An arginine near the end of a helix, with a histidine right beside it, marks the site this antibody Fv faces on FliS, a flagellar secretion chaperone from Psychromonas. All structures and binding changes here come from computation, with nothing measured in the lab.

The target sequence is: MRRSLQQYKNSSMNNIEQADPHTLVSLIMQHIQGNLAGAKGAIERKEIENRNTMLTRVIGLIGELQNSLDMEKGGEISTNLYDLYAYMIRRVNQATRHNDAEPLTEVLKLITEIKSGWDGIPLDIRQQYNR

The starting Fv is: VH: EVQLQQSGPELVKPGASVKISCKASGYTFRGYVMNWVKQSPEKSLEWIGEMDPFTDKATYNQNFKAKATLTVDQSSSTAYMQLKSLTSEDSAVYYCARLTDYIYNIITLGFDVWGTGTTVTVSS VL: DIQMTQSPASLSASVGATVTITCRTSENIIGYLAWYQQRQGKSPQLLVYAADKLADGVPSRFSGSGSGTQYSLKINSLQSEDVARYYCQHTLFSPFTFGGGTQLEIK

Predicted complex (target, then binder):
Amino acid sequence: MRRSLQQYKNSSMNNIEQADPHTLVSLIMQHIQGNLAGAKGAIERKEIENRNTMLTRVIGLIGELQNSLDMEKGGEISTNLYDLYAYMIRRVNQATRHNDAEPLTEVLKLITEIKSGWDGIPLDIRQQYNR
Amino acid sequence: EVQLQQSGPELVKPGASVKISCKASGYTFRGYVMNWVKQSPEKSLEWIGEMDPFTDKATYNQNFKAKATLTVDQSSSTAYMQLKSLTSEDSAVYYCARLTDYIYNIITLGFDVWGTGTTVTVSS
Amino acid sequence: DIQMTQSPASLSASVGATVTITCRTSENIIGYLAWYQQRQGKSPQLLVYAADKLADGVPSRFSGSGSGTQYSLKINSLQSEDVARYYCQHTLFSPFTFGGGTQLEIK
């Protein structure tokens, strides 16, 4: 069971109990995007503690996406996404070590592309894989 | 046991290049960022840069950007630093040093394992 | 770059004494500070990270403290094996500059 996804579901919204797992993953990706954008602003203003708060959230949320992958059923696609999520976490860490927004711009582009593909999955296919 | 074994001392002429190796053992090489540090004869320490073997990306101290090139060979768990256009001011002991890696903690904590050191002497 | 001013440059003390080495920073580094020990002819070793956390295997007679722009390494009950050069380093963001070092000797 995905403890962090369950914690997100339990703490975030009044109507979250209606959200299916596909919608919950999409909301996680949306939160990643928002915290990356906020962290880029914090880097520009040298607000180190705010940056750290937002990027710690990003790392945790990417970790949840990584832990949601079905490596046995997903084959090469799940392996490639796992590696891409690991790369993204490393780039976020690099942004903090250098107070540099460029790695966050890259991660934002990557998560946006991943979310576009996720949100484009037809409903009948979503229900086949959502368990 | 975690170890960083560096290549032996180098005696080189001005204008030459040198490539220092740092072979890692006892841990997963790809999982940790490698750093390089210069120690002058006056014992001052300067951070040269980092190389993340996972992303294959290096970041340099601006003062060393024209001097140093950092690379890795994953198959041999070895980090390299090439120093070019050597002058007497480049005579120093050079260390590789592993960054303490907390993948879920974005705080840079320091260098927990240091290499054996490589003395570079640039003769006139 | 964040400048690190370490003091004293050298210090001599008797076995059993308590000594303190100070590191001042040109900017608030919010506790992002490490301390290293380098014995003669050896590589540096991490003593303290995050200003006040002891690295694994470091004797409890070592302690770090400080905040903002001023940090200290304290050695209680000084022992002969503590003869070394000590460095502070900020770890806030690159370049990760070092203090000038403090040479500790036994009287």

Binder residues carry HC or LC for heavy or light chain, and unprefixed residues belong to FliS. Numbering runs sequentially along each chain. Each round mutates the current lead, initially the starting Fv.

Is HC G31N+T59N+Y104K with LC S94M expected to enhance or reduce affinity? HC G31 hydrogen-bonds to R90 through its backbone, HC T59 contacts Q94 and H98, HC Y104 rests on I59, and LC S94 hydrogen-bonds to R97 and H98. A sharp reduction is expected. No reliable pose emerges, so no single mutation can be blamed.

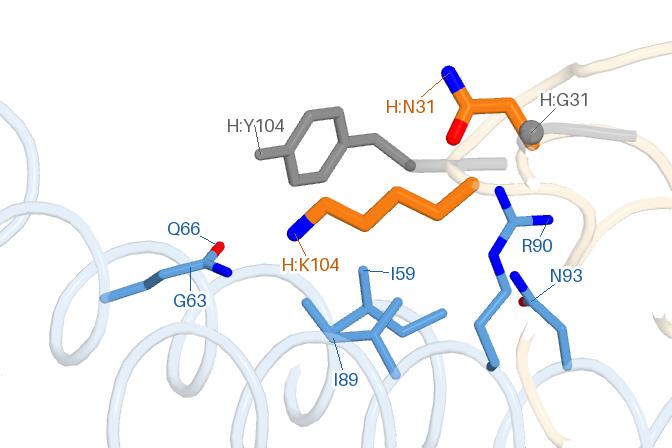
HC Y104K+G31N are overlaid on the earlier pose near I59 and R90, with old side chains gray, new ones orange and target residues blue. Only one of the repeated predictions is pictured each time, with dashes for its possible hydrogen bonds; the text goes by what most predictions agree on, which may be fewer bonds.

Is HC Y104V with LC S94E, at the same contacts with I59 and R97/H98, bad news for predicted binding? Yes, very bad, and the pose is again uncertain. Valine may fall short of I59, or glutamate may crowd the serine's niche.

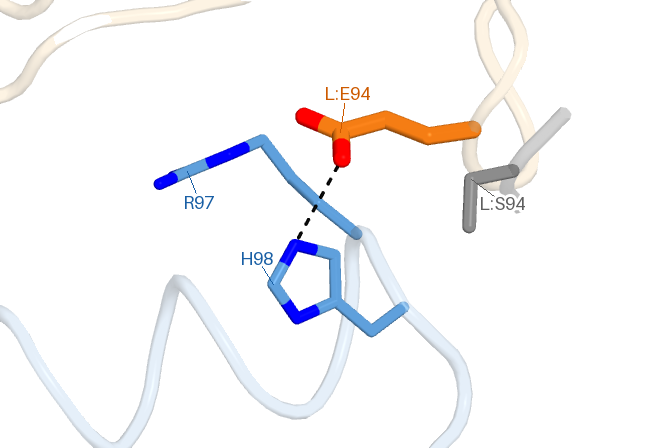
LC S94E is shown with R97 and H98.

Would HC D101E+T108S be a step backward? In CDR-H3, HC D101 has no stable partner and HC T108 grazes R97. Yes, predicted binding worsens. The glutamate hydrogen-bonds to N93, but the serine makes no lasting contact and HC I106 loses its backbone bond to T96, suggesting a shifted loop.

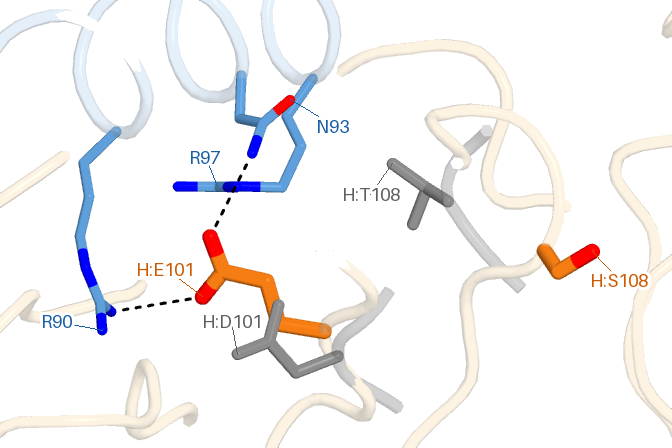
HC D101E+T108S appear with R90, N93 and R97.

Would HC L109W with LC I30N bind better or worse? HC L109 has no regular contact, while LC I30 leans on I48. Better, by prediction, and this becomes the current lead. The asparagine only skims I48 and E49, but the tryptophan lies against R97, and HC D52 and HC T55 gain bonds to Q94. A broad ring suits arginine's flat, charged end and may explain the gain, though neither mutation is tested alone.

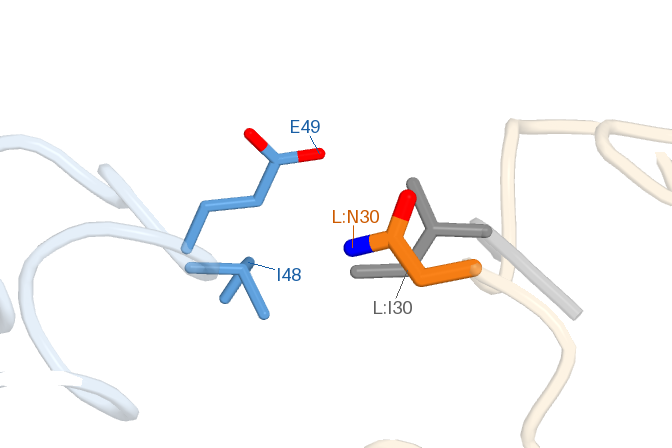
LC I30N is shown with I48 and E49.

What should HC D101S with LC L92I+S94I+F96L do to affinity? HC D101 now forms a salt bridge with R90, LC L92 touches I48, and LC S94 and LC F96 both engage R97 and H98. It is expected to fall steeply, with no dependable pose. Losing the charge, the hydroxyl or the ring could each contribute.

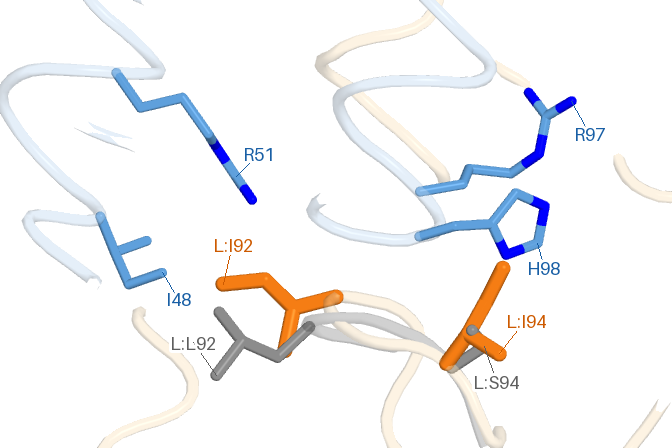
LC S94I+L92I are overlaid on the earlier pose beside I48, R97 and H98.

Is HC V33L+F54S+T59I+Y102A bad news? HC F54 covers A86, Y87 and R90, and HC T59 meets H98; HC V33 brushes R90 and R97, and HC Y102 brushes N93. Yes, predicted binding is far worse. The leucine reaches Q94 and the isoleucine keeps H98, but the serine leaves its patch uncovered, a plausible cost.

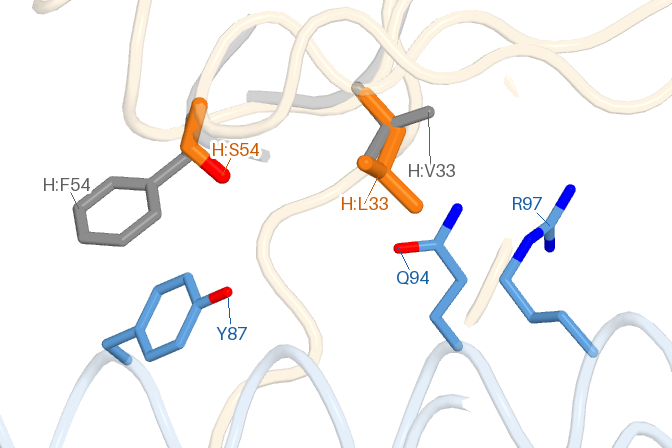
HC F54S+V33L appear with Y87, Q94 and R97, the old binder overlaid on the new pose.

Would HC F54L alone, on that same CDR-H2 contact with A86, Y87 and R90, be a step backward? No, it is a predicted step forward and becomes the current lead. Leucine keeps all three partners, and the HC R30 backbone gains a bond to R90. A smaller nonpolar group may let the loops settle more comfortably against the helix.

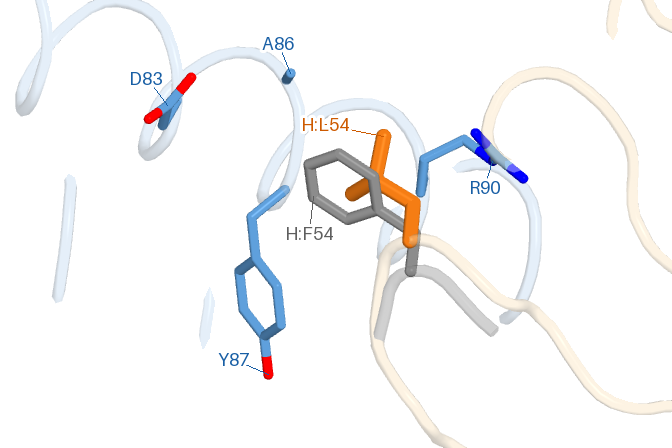
HC F54L is shown with A86, Y87 and R90.

Would HC E50W+K57Y bind better or worse? HC E50 forms a salt bridge with R97 and a hydrogen bond to H98, while HC K57 lies against the like-charged R91. Far worse, by prediction, with no credible pose. Losing the salt bridge and adding bulk probably outweigh any relief from repulsion.

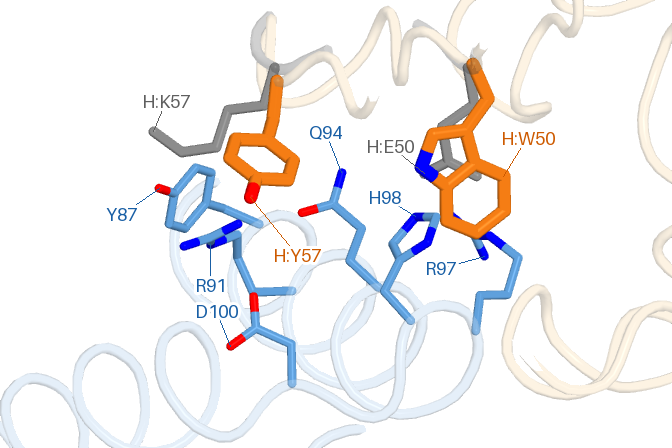
HC E50W+K57Y are overlaid on the earlier pose near R91, R97 and H98.

Is HC Y32H, at a CDR-H1 tyrosine that only grazes R90, expected to enhance or reduce affinity? Neither, and the current lead stays. Histidine touches R90 just as lightly, so little seems to depend on this position.

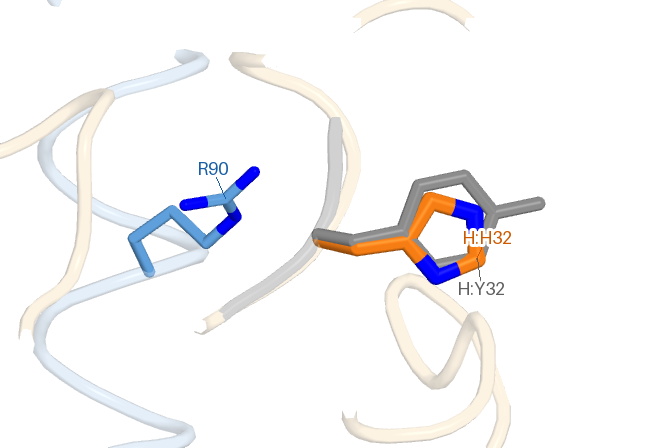
HC Y32H is shown with R90.

Is HC P53E+T55Q with LC Y32F+L92V bad news? HC P53 skims R90, and HC T55 contacts Y87, R90, R91 and Q94. Both LC residues touch I48, and the tyrosine hydrogen-bonds to N52. Yes, predicted binding drops heavily. The glutamine bonds to Y87 but gives up R90 and Q94, the phenylalanine cannot bond to N52, and HC W47 loses H98. The damage may be shared across both chains.

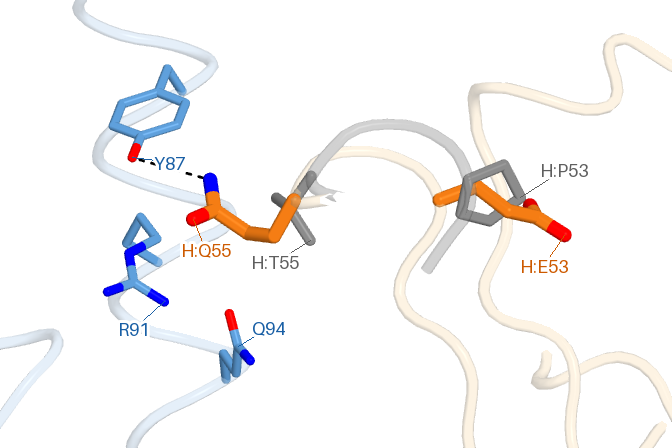
HC T55Q+P53E appear with Y87, R91 and Q94, the old binder overlaid on the new pose.

Would LC D52S, at a CDR-L2 position with no stable target contact, be a step backward? No, the prediction is more like standing still, and the mutation is set aside. Serine finds no partner either.

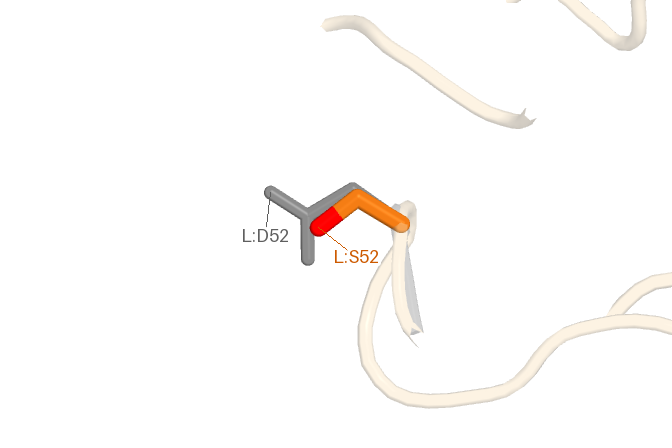
LC D52S is shown with no target residue close enough to draw.

Would LC A55E+F93N bind better or worse? LC A55 is out of contact, while LC F93 lies against I48, H98 and N99. About the same, by prediction, so the current lead stays. The glutamate contacts nothing; the asparagine keeps N99 and bonds to R51, perhaps offsetting the lost ring.

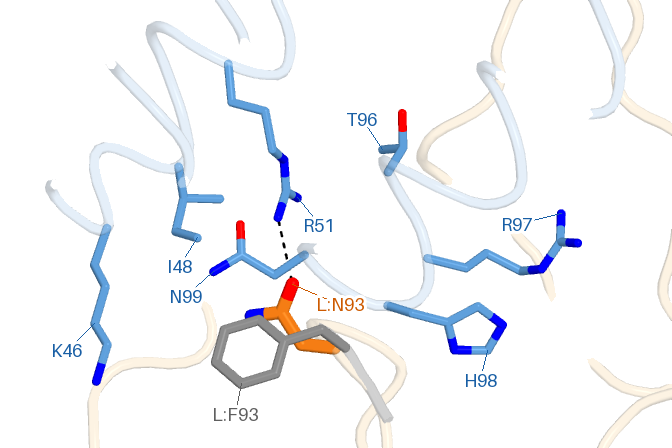
LC F93N is shown with I48, R51, H98 and N99.

What should HC G31D+Y32V+V33Y+I106W do to affinity? The first three barely reach R90, while HC I106 sits against L55, I59 and T96. A reduction is expected. The tyrosine meets R90 and the tryptophan adds N52 and N93, but HC L54 loses Y87, and HC T55 loses R90 and Q94. The extra bulk may displace CDR-H2.

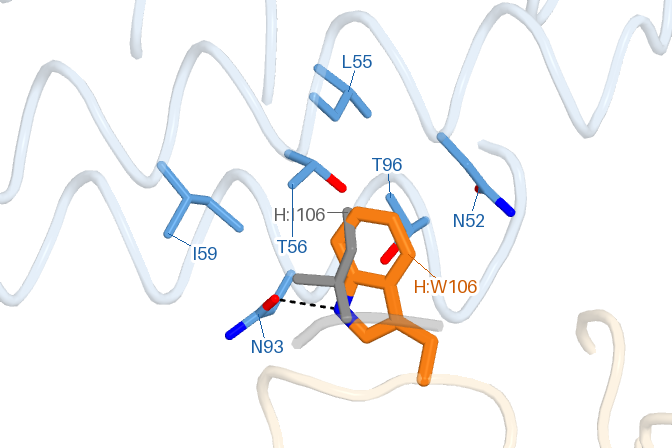
HC I106W is shown with N52, L55, I59, N93 and T96.

Is HC T59V with LC D52S+F93N+F96W bad news? HC T59 touches H98, LC D52 nothing, LC F93 I48, H98 and N99, and LC F96 R97 and H98. No, it is good news for predicted binding, and all four enter the current lead. Valine contacts Q94 and H98, while tryptophan keeps both partners and bonds to the R97 backbone, which phenylalanine's ring cannot do. These two are the likelier contributors, since the other mutations appeared in neutral rounds and make little or no contact here.

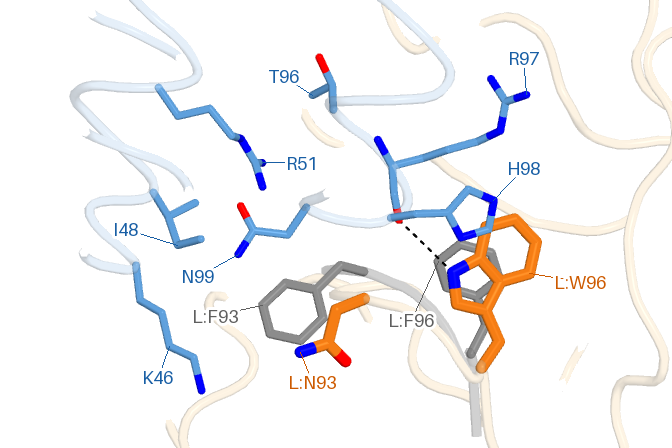
LC F93N+F96W appear with R97, H98 and N99.

Would HC E50P+T55H+Y104E with LC N30L be a step backward? HC E50 holds R97 and H98, HC T55 meets Y87, R90 and R91, HC Y104 covers I59, and LC N30 touches I48. Yes, predicted binding worsens greatly and no trustworthy pose remains. Removing the salt bridge and placing a charge by nonpolar I59 are both plausible causes.

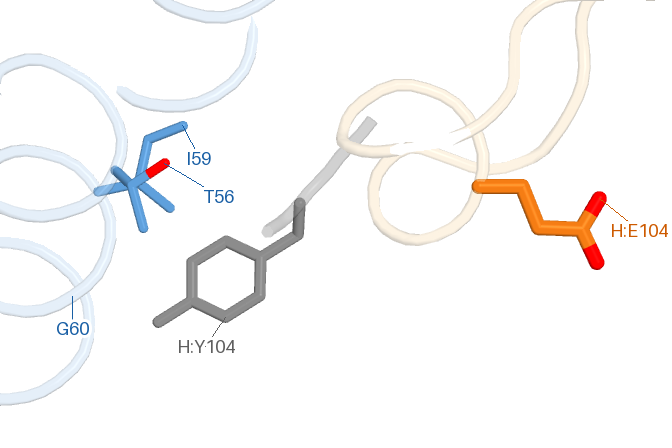
HC Y104E is overlaid on the earlier pose near T56, I59 and G60.

Would HC Y32W+I103Y bind better or worse? HC Y32 grazes R90, and HC I103 has no lasting contact. Neither, by prediction, and the current lead stays. The new rings engage the target no more than the old side chains did.

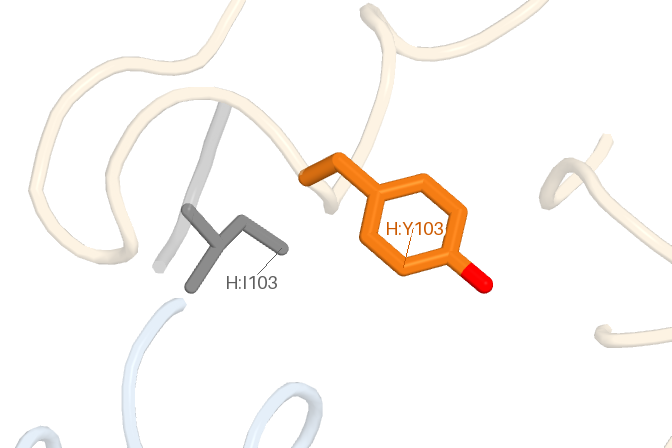
HC I103Y is shown with the old binder overlaid on the new pose and no target residue close enough to draw.

Is HC L54A with LC L92F expected to enhance or reduce affinity? HC L54 spans A86, Y87 and R90, and LC L92 touches I48. It is expected to reduce it. Phenylalanine keeps I48, but alanine retains only R90 and is probably too short for the patch.

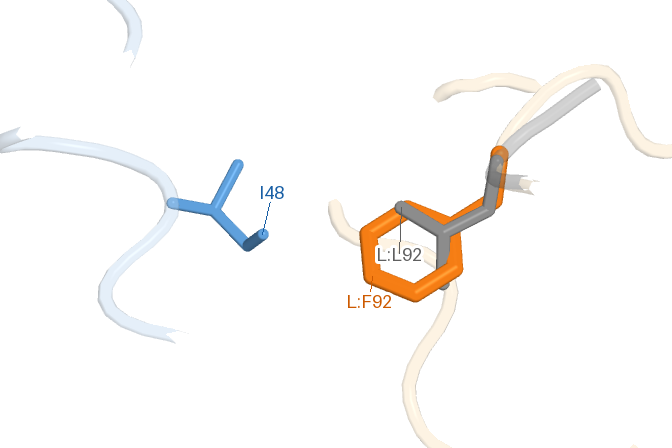
LC L92F is shown with I48.

The best design overall carries HC F54L+T59V+L109W and LC I30N+D52S+F93N+F96W. It has a confidently modelled interface and is predicted to bind far better than the starting Fv.

Its sequence is: VH: EVQLQQSGPELVKPGASVKISCKASGYTFRGYVMNWVKQSPEKSLEWIGEMDPLTDKAVYNQNFKAKATLTVDQSSSTAYMQLKSLTSEDSAVYYCARLTDYIYNIITWGFDVWGTGTTVTVSS VL: DIQMTQSPASLSASVGATVTITCRTSENINGYLAWYQQRQGKSPQLLVYAASKLADGVPSRFSGSGSGTQYSLKINSLQSEDVARYYCQHTLNSPWTFGGGTQLEIK

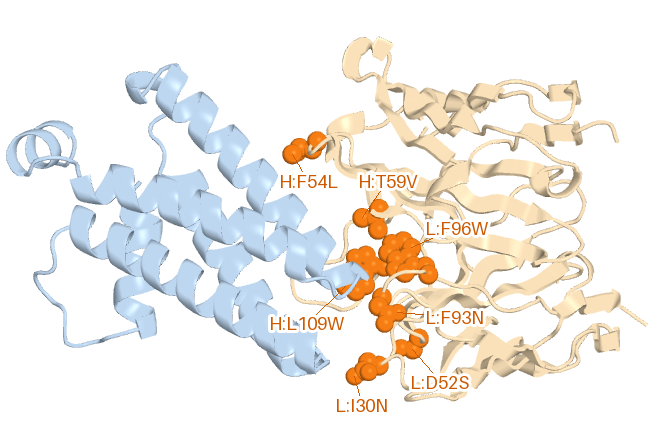
The final complex shows the target in pale blue, the binder in pale orange and the side chains that differ from the start as orange spheres.

The predictions favor surrounding R97 and H98 with an acid at HC 50, tryptophans at HC 109 and LC 96, valine at HC 59 and a small serine at LC 94. On the A86/Y87/R90 patch they favor a medium nonpolar side chain at HC 54, where leucine over phenylalanine is the one gain traced to a single mutation. The best design also keeps HC T55 on that helix, HC Y104 on I59, LC L92 on I48 and the LC Y32 hydroxyl bonded to R51 and N52.

The predictions argue against replacing HC E50, HC T55 or HC Y104, enlarging LC S94, or shrinking HC 54 to alanine or serine, although all these warnings come from combined mutations. Changing the ring at HC 32 or the charge at LC 52 matters little, and new contacts are not worth seeking at the cost of established ones.